A lone tryptophan, set in a strand beside a tyrosine and a glutamine, marks the binding site on the sodium channel neurotoxin MeuNaTxalpha-10 from Mesobuthus eupeus. The binder is an antibody Fv with a heavy chain (HC) and a light chain (LC). All structures are predicted, and every verdict on binding is computed from them, not measured.

Target: ARDGYIAKPHNCVYECFDAFSSYCNGVCTKNGAKSGYCQILGIYGNGCWCIALPDNVPIRIPGKCH

Starting design: VH: QVQLVQSGAEVKKPGSSVKVSCKASGGTFSKSLVSWVRQAPGQGLEWMGWIYTKSGSTNYAQKFQGRVIITADESSNTAYMELNSLKSEDTAVYYCAKYSYIFYDDDETDTYELRVIWGQGTMVTVSS VL: DIVLTQTPLSLPVSLGDQASISCRSSQSLLHPDGEYSLHWYLQKPGQSPKLLIYKVSNRASGVPDRFSGSGSGTDFTLKISRVEAEDLGVYFCSQISRNWIITFGAGTKLELK

Backbone model:
Amino acid sequence: ARDGYIAKPHNCVYECFDAFSSYCNGVCTKNGAKSGYCQILGIYGNGCWCIALPDNVPIRIPGKCH
Amino acid sequence: QVQLVQSGAEVKKPGSSVKVSCKASGGTFSKSLVSWVRQAPGQGLEWMGWIYTKSGSTNYAQKFQGRVIITADESSNTAYMELNSLKSEDTAVYYCAKYSYIFYDDDETDTYELRVIWGQGTMVTVSS
Amino acid sequence: DIVLTQTPLSLPVSLGDQASISCRSSQSLLHPDGEYSLHWYLQKPGQSPKLLIYKVSNRASGVPDRFSGSGSGTDFTLKISRVEAEDLGVYFCSQISRNWIITFGAGTKLELK
Repeated sequence: ARDGYIAKPHNCVYECFDAFSSYCNGVCTKNGAKSGYCQILGIYGNGCWCIALPDNVPIRIPGKCH
Repeated sequence: QVQLVQSGAEVKKPGSSVKVSCKASGGTFSKSLVSWVRQAPGQGLEWMGWIYTKSGSTNYAQKFQGRVIITADESSNTAYMELNSLKSEDTAVYYCAKYSYIFYDDDETDTYELRVIWGQGTMVTVSS
Repeated sequence: DIVLTQTPLSLPVSLGDQASISCRSSQSLLHPDGEYSLHWYLQKPGQSPKLLIYKVSNRASGVPDRFSGSGSGTDFTLKISRVEAEDLGVYFCSQISRNWIITFGAGTKLELK
């Protein structure tokens, strides 16, 4: 398990808009993470950051989002 | 280029309320964080709260919790800040500030440009 | 809330001088993704604040290269390599926390001697 932004196809984060973390927590826990929250103004803008995401779930890496 | 135009100066009595507007001109508030910040005469900047215009979600500084209401009307490209139960220490210039970003798609690195646009300020004077 | 402490509060200069302004936070501003949400604003006399530097070291659009930002952890610095008259005003550092709380330093007034 590791923390990170879930990578949607193709290498794109789940954009978030909510001051509360309910949306991101839902996205993260549905993918097996312990929890999640919306990181505003992070390295990839406003994206869902997941805590303890399973190793088999892809995470966002440097490079293009398309 | 987007500009934020705020409503005009107000003189209020203690115990009353004020509602300041902030209208985007030359663009929209779409997917924006609109923050409200005040500055008492001779003092620094004090964050009051913000709204994310897409969802209507808000967060308020604890000092203003229960006295401030921040709203946005996407159809009119206008955000509002209402401050209730005014006291003389609420005399200040009130600013709106729009936070947005431009995400640059790059093969080797991801970067974004943060843009913060401030309104011209609205002087609110609270006196008897 | 994260407290930002700016020093000095007043910085008298002559035109052409180097200037250096410090911002220290009460706790680390490092996000787990390696990003810092530490920004600098300039408020010229009679004007609204304007974004100068974002994410520690990135100049906002239209900001001259004589402005630079640096720092990590809890200690951040804004430098002006050669002060010009248009640079006079009050400089604020600002941060946005994980729970979307914004705080500002008290400001540093850059003024002529």

Numbering is sequential along each chain, and residues without an HC or LC prefix belong to the target. At the start, CDR-L1 meets the tryptophan, W49, along with Y5, Q39 and I43. CDR-L3 and CDR-H2 share the F17–A19 loop, and CDR-L3 also reaches Y37, I40 and L41. Aspartates in CDR-H3 pair with R60 and K64.

## Variant 1: HC W50F/LC P32L

The predicted interface of HC W50F/LC P32L is about as good as that of the starting design. Neither aromatic ring at HC 50, in CDR-H2, touches the target steadily. In CDR-L1, leucine keeps the proline's contact with W49 and adds Y37, while HC K54 and HC S55 settle against F17. These additions bring no net benefit, and neither swap is kept.

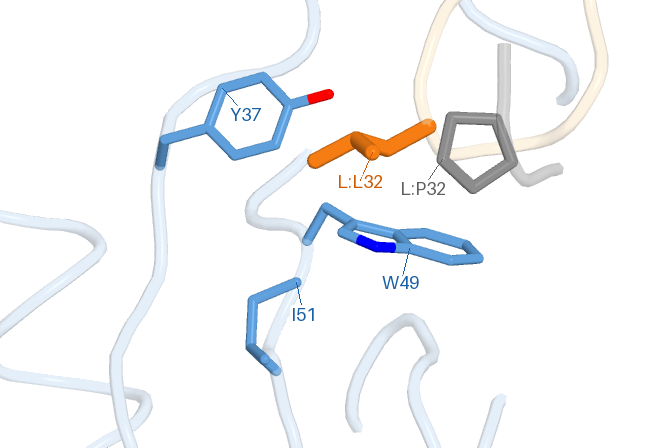
LC P32L near Y37, W49 and I51, with the old side chain gray, the new one orange and target residues blue. Throughout, dashed lines are the polar contacts of just the one model drawn; the text goes by what most predictions agree on, which may be fewer bonds.

## Variant 2: HC Y101M/LC W100L

HC Y101M/LC W100L shows a predicted gain in affinity and becomes the best design so far. In CDR-H3, tyrosine lies against G45 alone, whereas methionine also reaches L41, G42 and I43. In CDR-L3, leucine retains A19 and I40 but gives up the tryptophan's contacts with F17, D18 and C38, including a backbone hydrogen bond. LC H31 also stops packing against Q39, and LC I96 against L41. A flexible nonpolar chain may suit the L41–G45 loop, but the credit cannot be divided between the swaps.

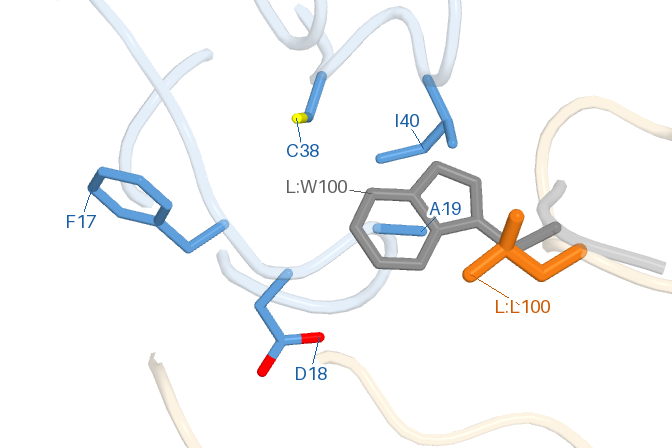
LC W100L beside F17, D18, A19, C38 and I40.

## Variant 3: HC F103W

HC F103W yields a binder predicted to match the best design so far. The phenylalanine in CDR-H3 rests against Y44, while the larger tryptophan leaves it and only grazes C65. That ring contact seems dispensable, and the swap is not adopted.

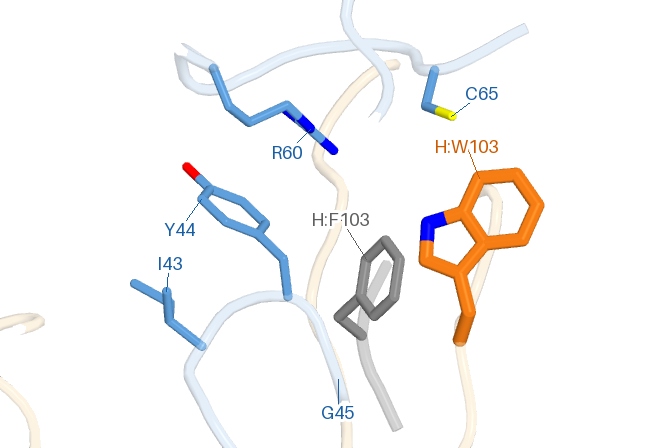
HC F103W with I43, Y44, G45, R60 and C65.

## Variant 4: LC P32I

The modelled interface of LC P32I is worse than that of the best design so far. Proline here touches Y37, and isoleucine touches both Y37 and W49, so the contacts do not explain the decline. A β-branched side chain may fit this part of CDR-L1 poorly. The proline stays.

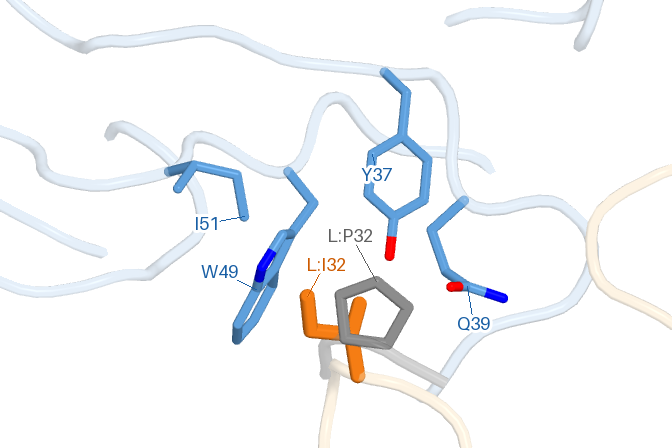
LC P32I near Y37, Q39, W49 and I51.

## Variant 5: HC T58L

HC T58L shows no appreciable change in predicted affinity. Threonine and leucine at this CDR-H2 position both merely brush F20, so the extra nonpolar surface probably has little to cover. The swap is dropped.

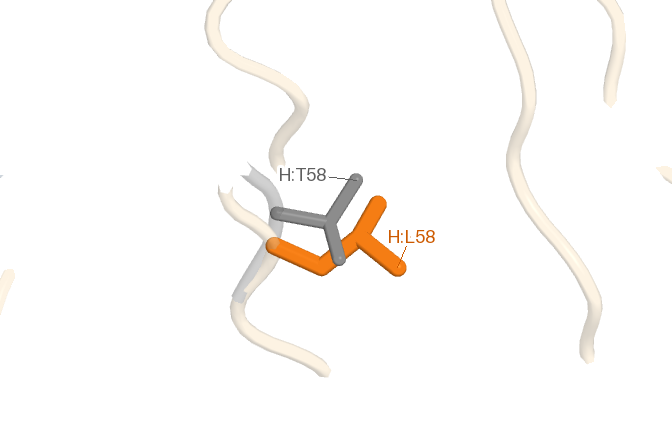
HC T58L, with no target residue close enough to be drawn.

## Variant 6: HC Y52L

HC Y52L yields a binder predicted to be far tighter, and it is carried forward. The tyrosine in CDR-H2 leans on F17, whereas leucine sits against D18, A19 and I40. Nearby, HC W50 gains F20 and HC S55 gains D18, although LC R98 loses Y37. A compact aliphatic side chain appears to fit the nonpolar surface of A19 and I40 better than a ring, and may let the rest of the loop seat more closely.

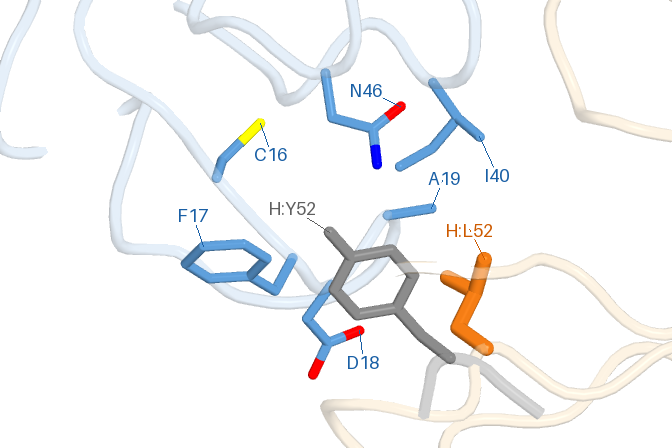
HC Y52L among C16, F17, D18, A19, I40 and N46.

## Variant 7: HC S57V/HC F103L/LC P32H

The predicted interface of HC S57V/HC F103L/LC P32H improves on that of the best design so far, and all three swaps are kept. In CDR-H2, valine trades the serine's hydrogen bond to D18 for packing against D18 and F20. HC L103 reaches Y44, where the phenylalanine by now has no steady contact. Histidine at LC 32 lies against Y37 in place of the proline's W49. HC S55 also gains F17 and LC D33 gains Q39, while HC L52 loses D18. Better coverage of exposed aromatic rings is a plausible cause, though no swap is isolated.

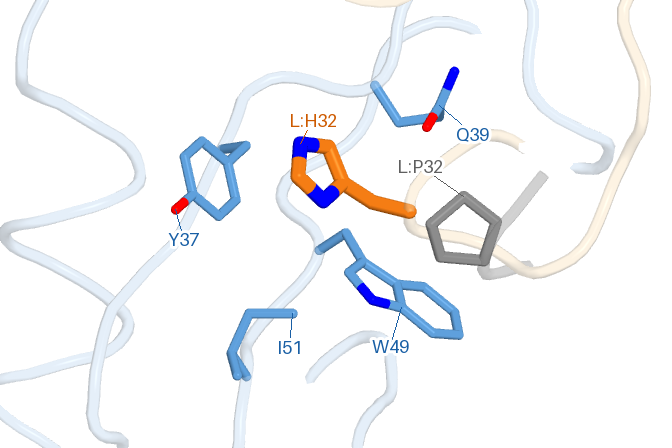
LC P32H near Y37, Q39, W49 and I51.

## Variant 8: LC D33Q/LC E35S

LC D33Q/LC E35S leaves predicted affinity essentially unchanged. In CDR-L1, glutamine preserves the aspartate's packing against Q39 and W49 and adds hydrogen bonds to Y37 and Q39. The short serine loses the glutamate's contact with I43, and LC H32 leaves Y37. Elsewhere, HC D105 and HC D106 engage K64. Gains and losses may cancel, and neither swap is retained.

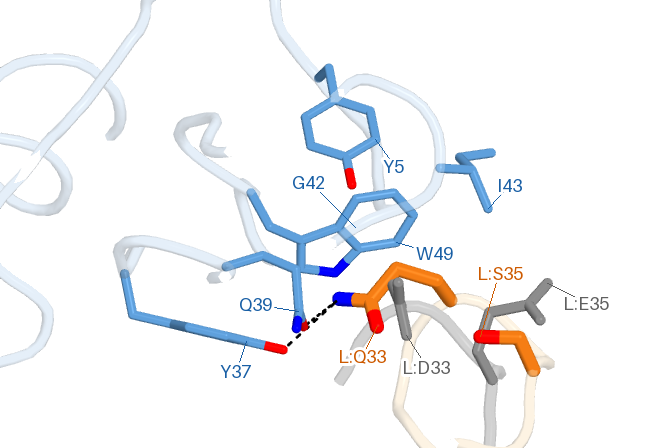
LC D33Q/LC E35S with Y5, Y37, Q39, G42, I43 and W49.

## Variant 9: HC D105E

HC D105E yields a binder computed to be equivalent to the best design so far. Both acids at this CDR-H3 position touch K64 and hydrogen-bond to the C65 backbone. The longer glutamate loses G63 but forms a salt bridge with R60. Such a pair may be worth little if it remains exposed to water, and the aspartate stays.

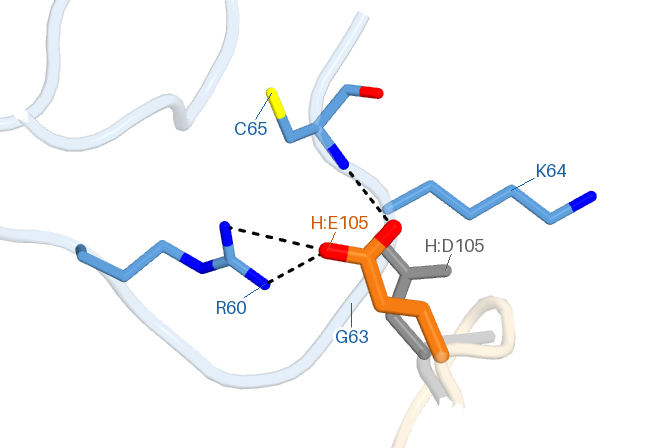
HC D105E beside R60, G63, K64 and C65.

## Variant 10: HC Y99F

The modelled interface of HC Y99F is on a par with that of the best design so far. Either ring in CDR-H3 packs against L41, which suggests that the hydroxyl contributes little. The tyrosine is retained.

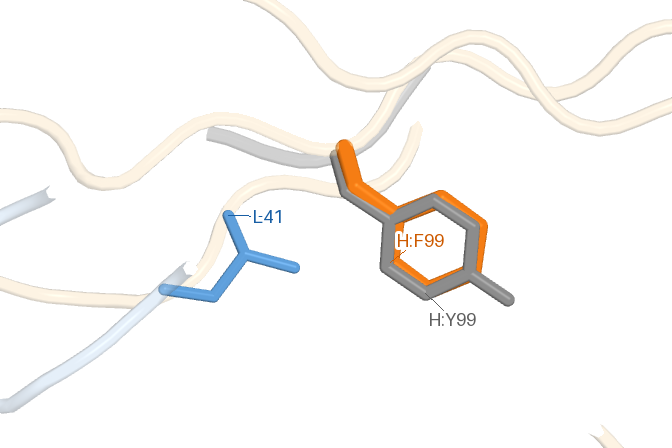
HC Y99F next to L41.

## Variant 11: HC L52Y/LC H32P/LC D33G

HC L52Y/LC H32P/LC D33G shows a large loss in predicted affinity and is discarded. The restored tyrosine touches F17 and hydrogen-bonds to N46, but abandons the leucine's A19 and I40. Proline exchanges Y37 for W49, and glycine loses the aspartate's Q39 and scarcely reaches W49. New contacts from HC D106 to K64 and from HC Y112 to G45 do not compensate. Given variant 6, the tyrosine probably explains much of the loss, though the CDR-L1 swaps may add to it.

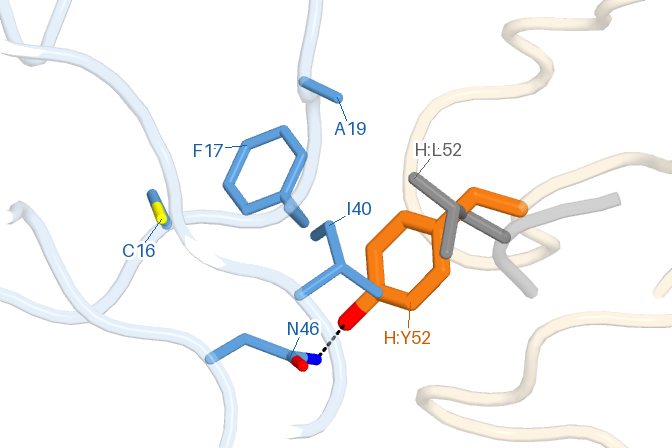
HC L52Y among C16, F17, A19, I40 and N46.

## Variant 12: LC I96V

LC I96V yields a binder predicted to be looser, and it is not kept. The isoleucine in CDR-L3 only skims L41, and the shorter valine has no steady target contact, although HC M101 gains I43. So small a change in contacts hardly explains the result. The missing methyl group may help fill the space near L41 or support neighboring loops.

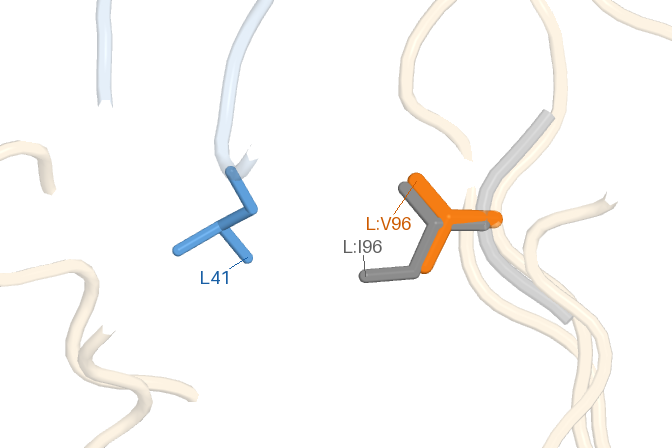
LC I96V near L41.

## Variant 13: HC L33I/HC D106E

The predicted interface of HC L33I/HC D106E falls short of that of the best design so far. In CDR-H1, isoleucine packs against I40 and L41, which leucine only brushes. In CDR-H3, a backbone hydrogen bond to K64 gives way to a glutamate salt bridge, and HC D105 takes up a backbone bond with K64. HC S55 loses D18. The contacts give no clear reason for the decline, and both swaps are dropped.

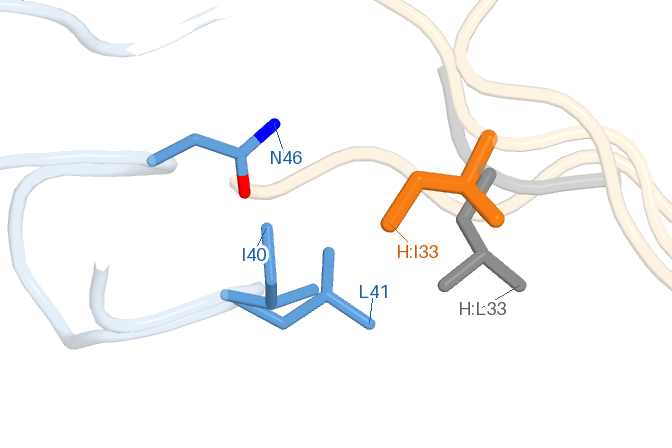
HC L33I beside I40, L41 and N46.

## Variant 14: HC L52F

HC L52F shows a loss in predicted affinity, so the leucine stays. Phenylalanine keeps A19 and I40 and adds F17 and D18. HC L114 gains L41 and LC L100 gains A19, but HC V57 comes away from F20. Both aromatic residues tried at HC 52 thus trail leucine, which points to the bulk or shape of the ring and not just the tyrosine's hydroxyl.

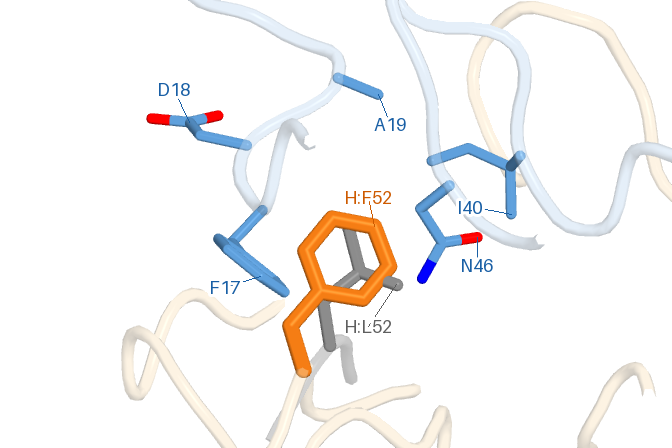
HC L52F among F17, D18, A19, I40 and N46.

## Variant 15: HC W50A/HC M101L/HC D110L

HC W50A/HC M101L/HC D110L yields a binder expected to be looser, and it is set aside. Alanine loses the tryptophan's F20, and HC L101 keeps L41 but not the methionine's G42 and G45. In CDR-H3, HC L110 packs against I43 and Y44 but forfeits the aspartate's salt bridge to R60, its hydrogen bonds to Y44 and the G63 backbone, and its contact with P62. The light chain gains contacts with Y37 and F20, while HC L52 loses A19 and LC D33 loses Q39. Removing the polar network is a likely cost, but no swap can be blamed alone.

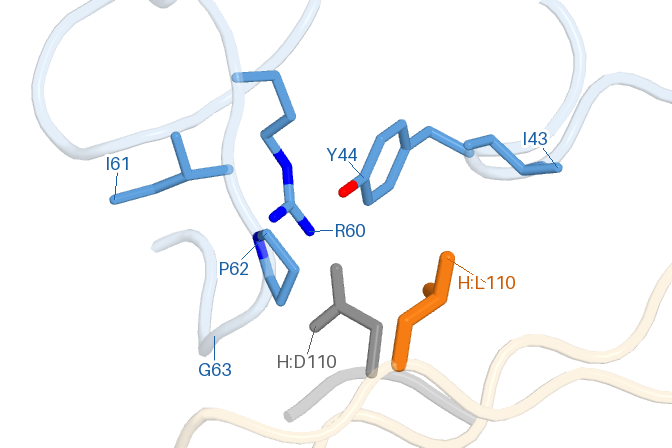
HC D110L with I43, Y44, R60, I61, P62 and G63.

## Variant 16: HC S100Y/HC D107G

The computed interface of HC S100Y/HC D107G is level with that of the best design so far. Serine and tyrosine both just reach L41. The aspartate only skirts P62, G63 and K64, and glycine only K64. Elsewhere, HC L33 gains L41, HC Y112 gains G45 and HC D105 pairs with K64. Both CDR-H3 positions appear peripheral, and neither swap is adopted.

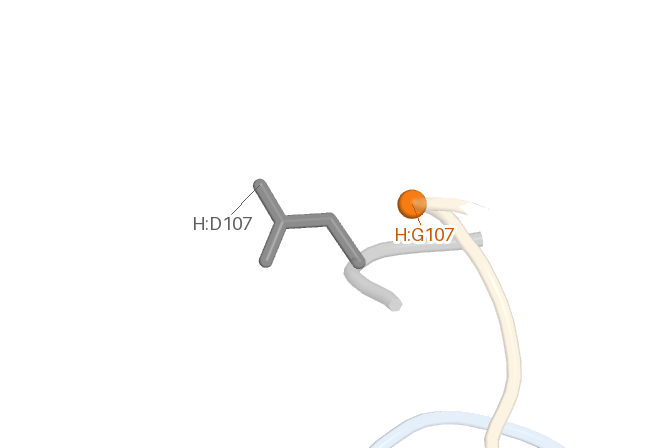
HC D107G, with the old binder laid onto the new pose and no target residue close enough to be drawn.

## Variant 17: HC W50M

HC W50M shows a gain in predicted affinity and is kept. Methionine has no steady target contact, whereas tryptophan touches F20, so the benefit appears indirect. HC L33 gains L41, the HC D106 backbone hydrogen-bonds to K64, and LC D33 hydrogen-bonds to Y5, while HC L52 loses A19 and HC N59 loses F20. A flexible, medium-sized side chain may let the surrounding loops settle. The earlier phenylalanine and alanine came with other swaps, so they do not show that any smaller residue would do.

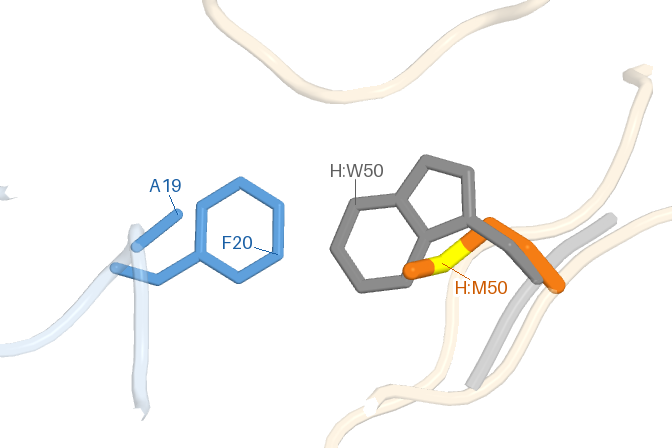
HC W50M near A19 and F20.

## The final design and what the target favors

The best design overall is variant 17, which carries HC W50M/Y52L/S57V/Y101M/F103L and LC P32H/W100L. It is predicted to bind far better than the starting design, and its interface is modelled with confidence.

Final design: VH: QVQLVQSGAEVKKPGSSVKVSCKASGGTFSKSLVSWVRQAPGQGLEWMGMILTKSGVTNYAQKFQGRVIITADESSNTAYMELNSLKSEDTAVYYCAKYSMILYDDDETDTYELRVIWGQGTMVTVSS VL: DIVLTQTPLSLPVSLGDQASISCRSSQSLLHHDGEYSLHWYLQKPGQSPKLLIYKVSNRASGVPDRFSGSGSGTDFTLKISRVEAEDLGVYFCSQISRNLIITFGAGTKLELK

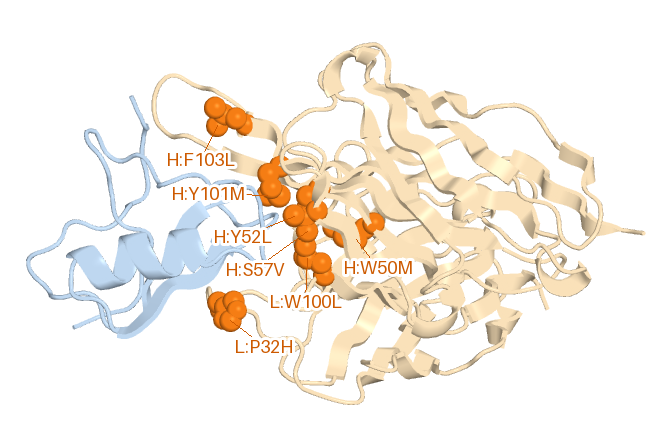
The final complex, with the target pale blue, the binder pale orange and the side chains that differ from the start as orange spheres.

The predictions favor nonpolar side chains of moderate size around A19, I40 and L41. The clearest preferences are leucine at HC 52, against I40, and methionine over tryptophan at HC 50. HC M101 on L41 and G45, LC L100 on A19 and I40, and HC V57 on D18 and F20 fit this pattern, though each arrives alongside other swaps. L41 is further enclosed by HC L33, HC L114 and a ring at HC 99, either tyrosine or phenylalanine.

At the edges, the models favor polar partners. LC H31, LC H32 and LC D33 cover Y5, Y37, Q39 and W49, combining packing with hydrogen bonds. Acids in CDR-H3, notably HC D110 and HC D105, meet R60 and K64, and HC K31 pairs with E15.

The predictions argue against an aromatic ring at HC 52, isoleucine at LC 32 and valine at LC 96, and less firmly against removing the acid at HC 110. Extra bulk at HC 58 or an extra salt bridge from HC 105 brings no predicted gain. On this target, the fit of a side chain appears to matter more than how many residues it touches.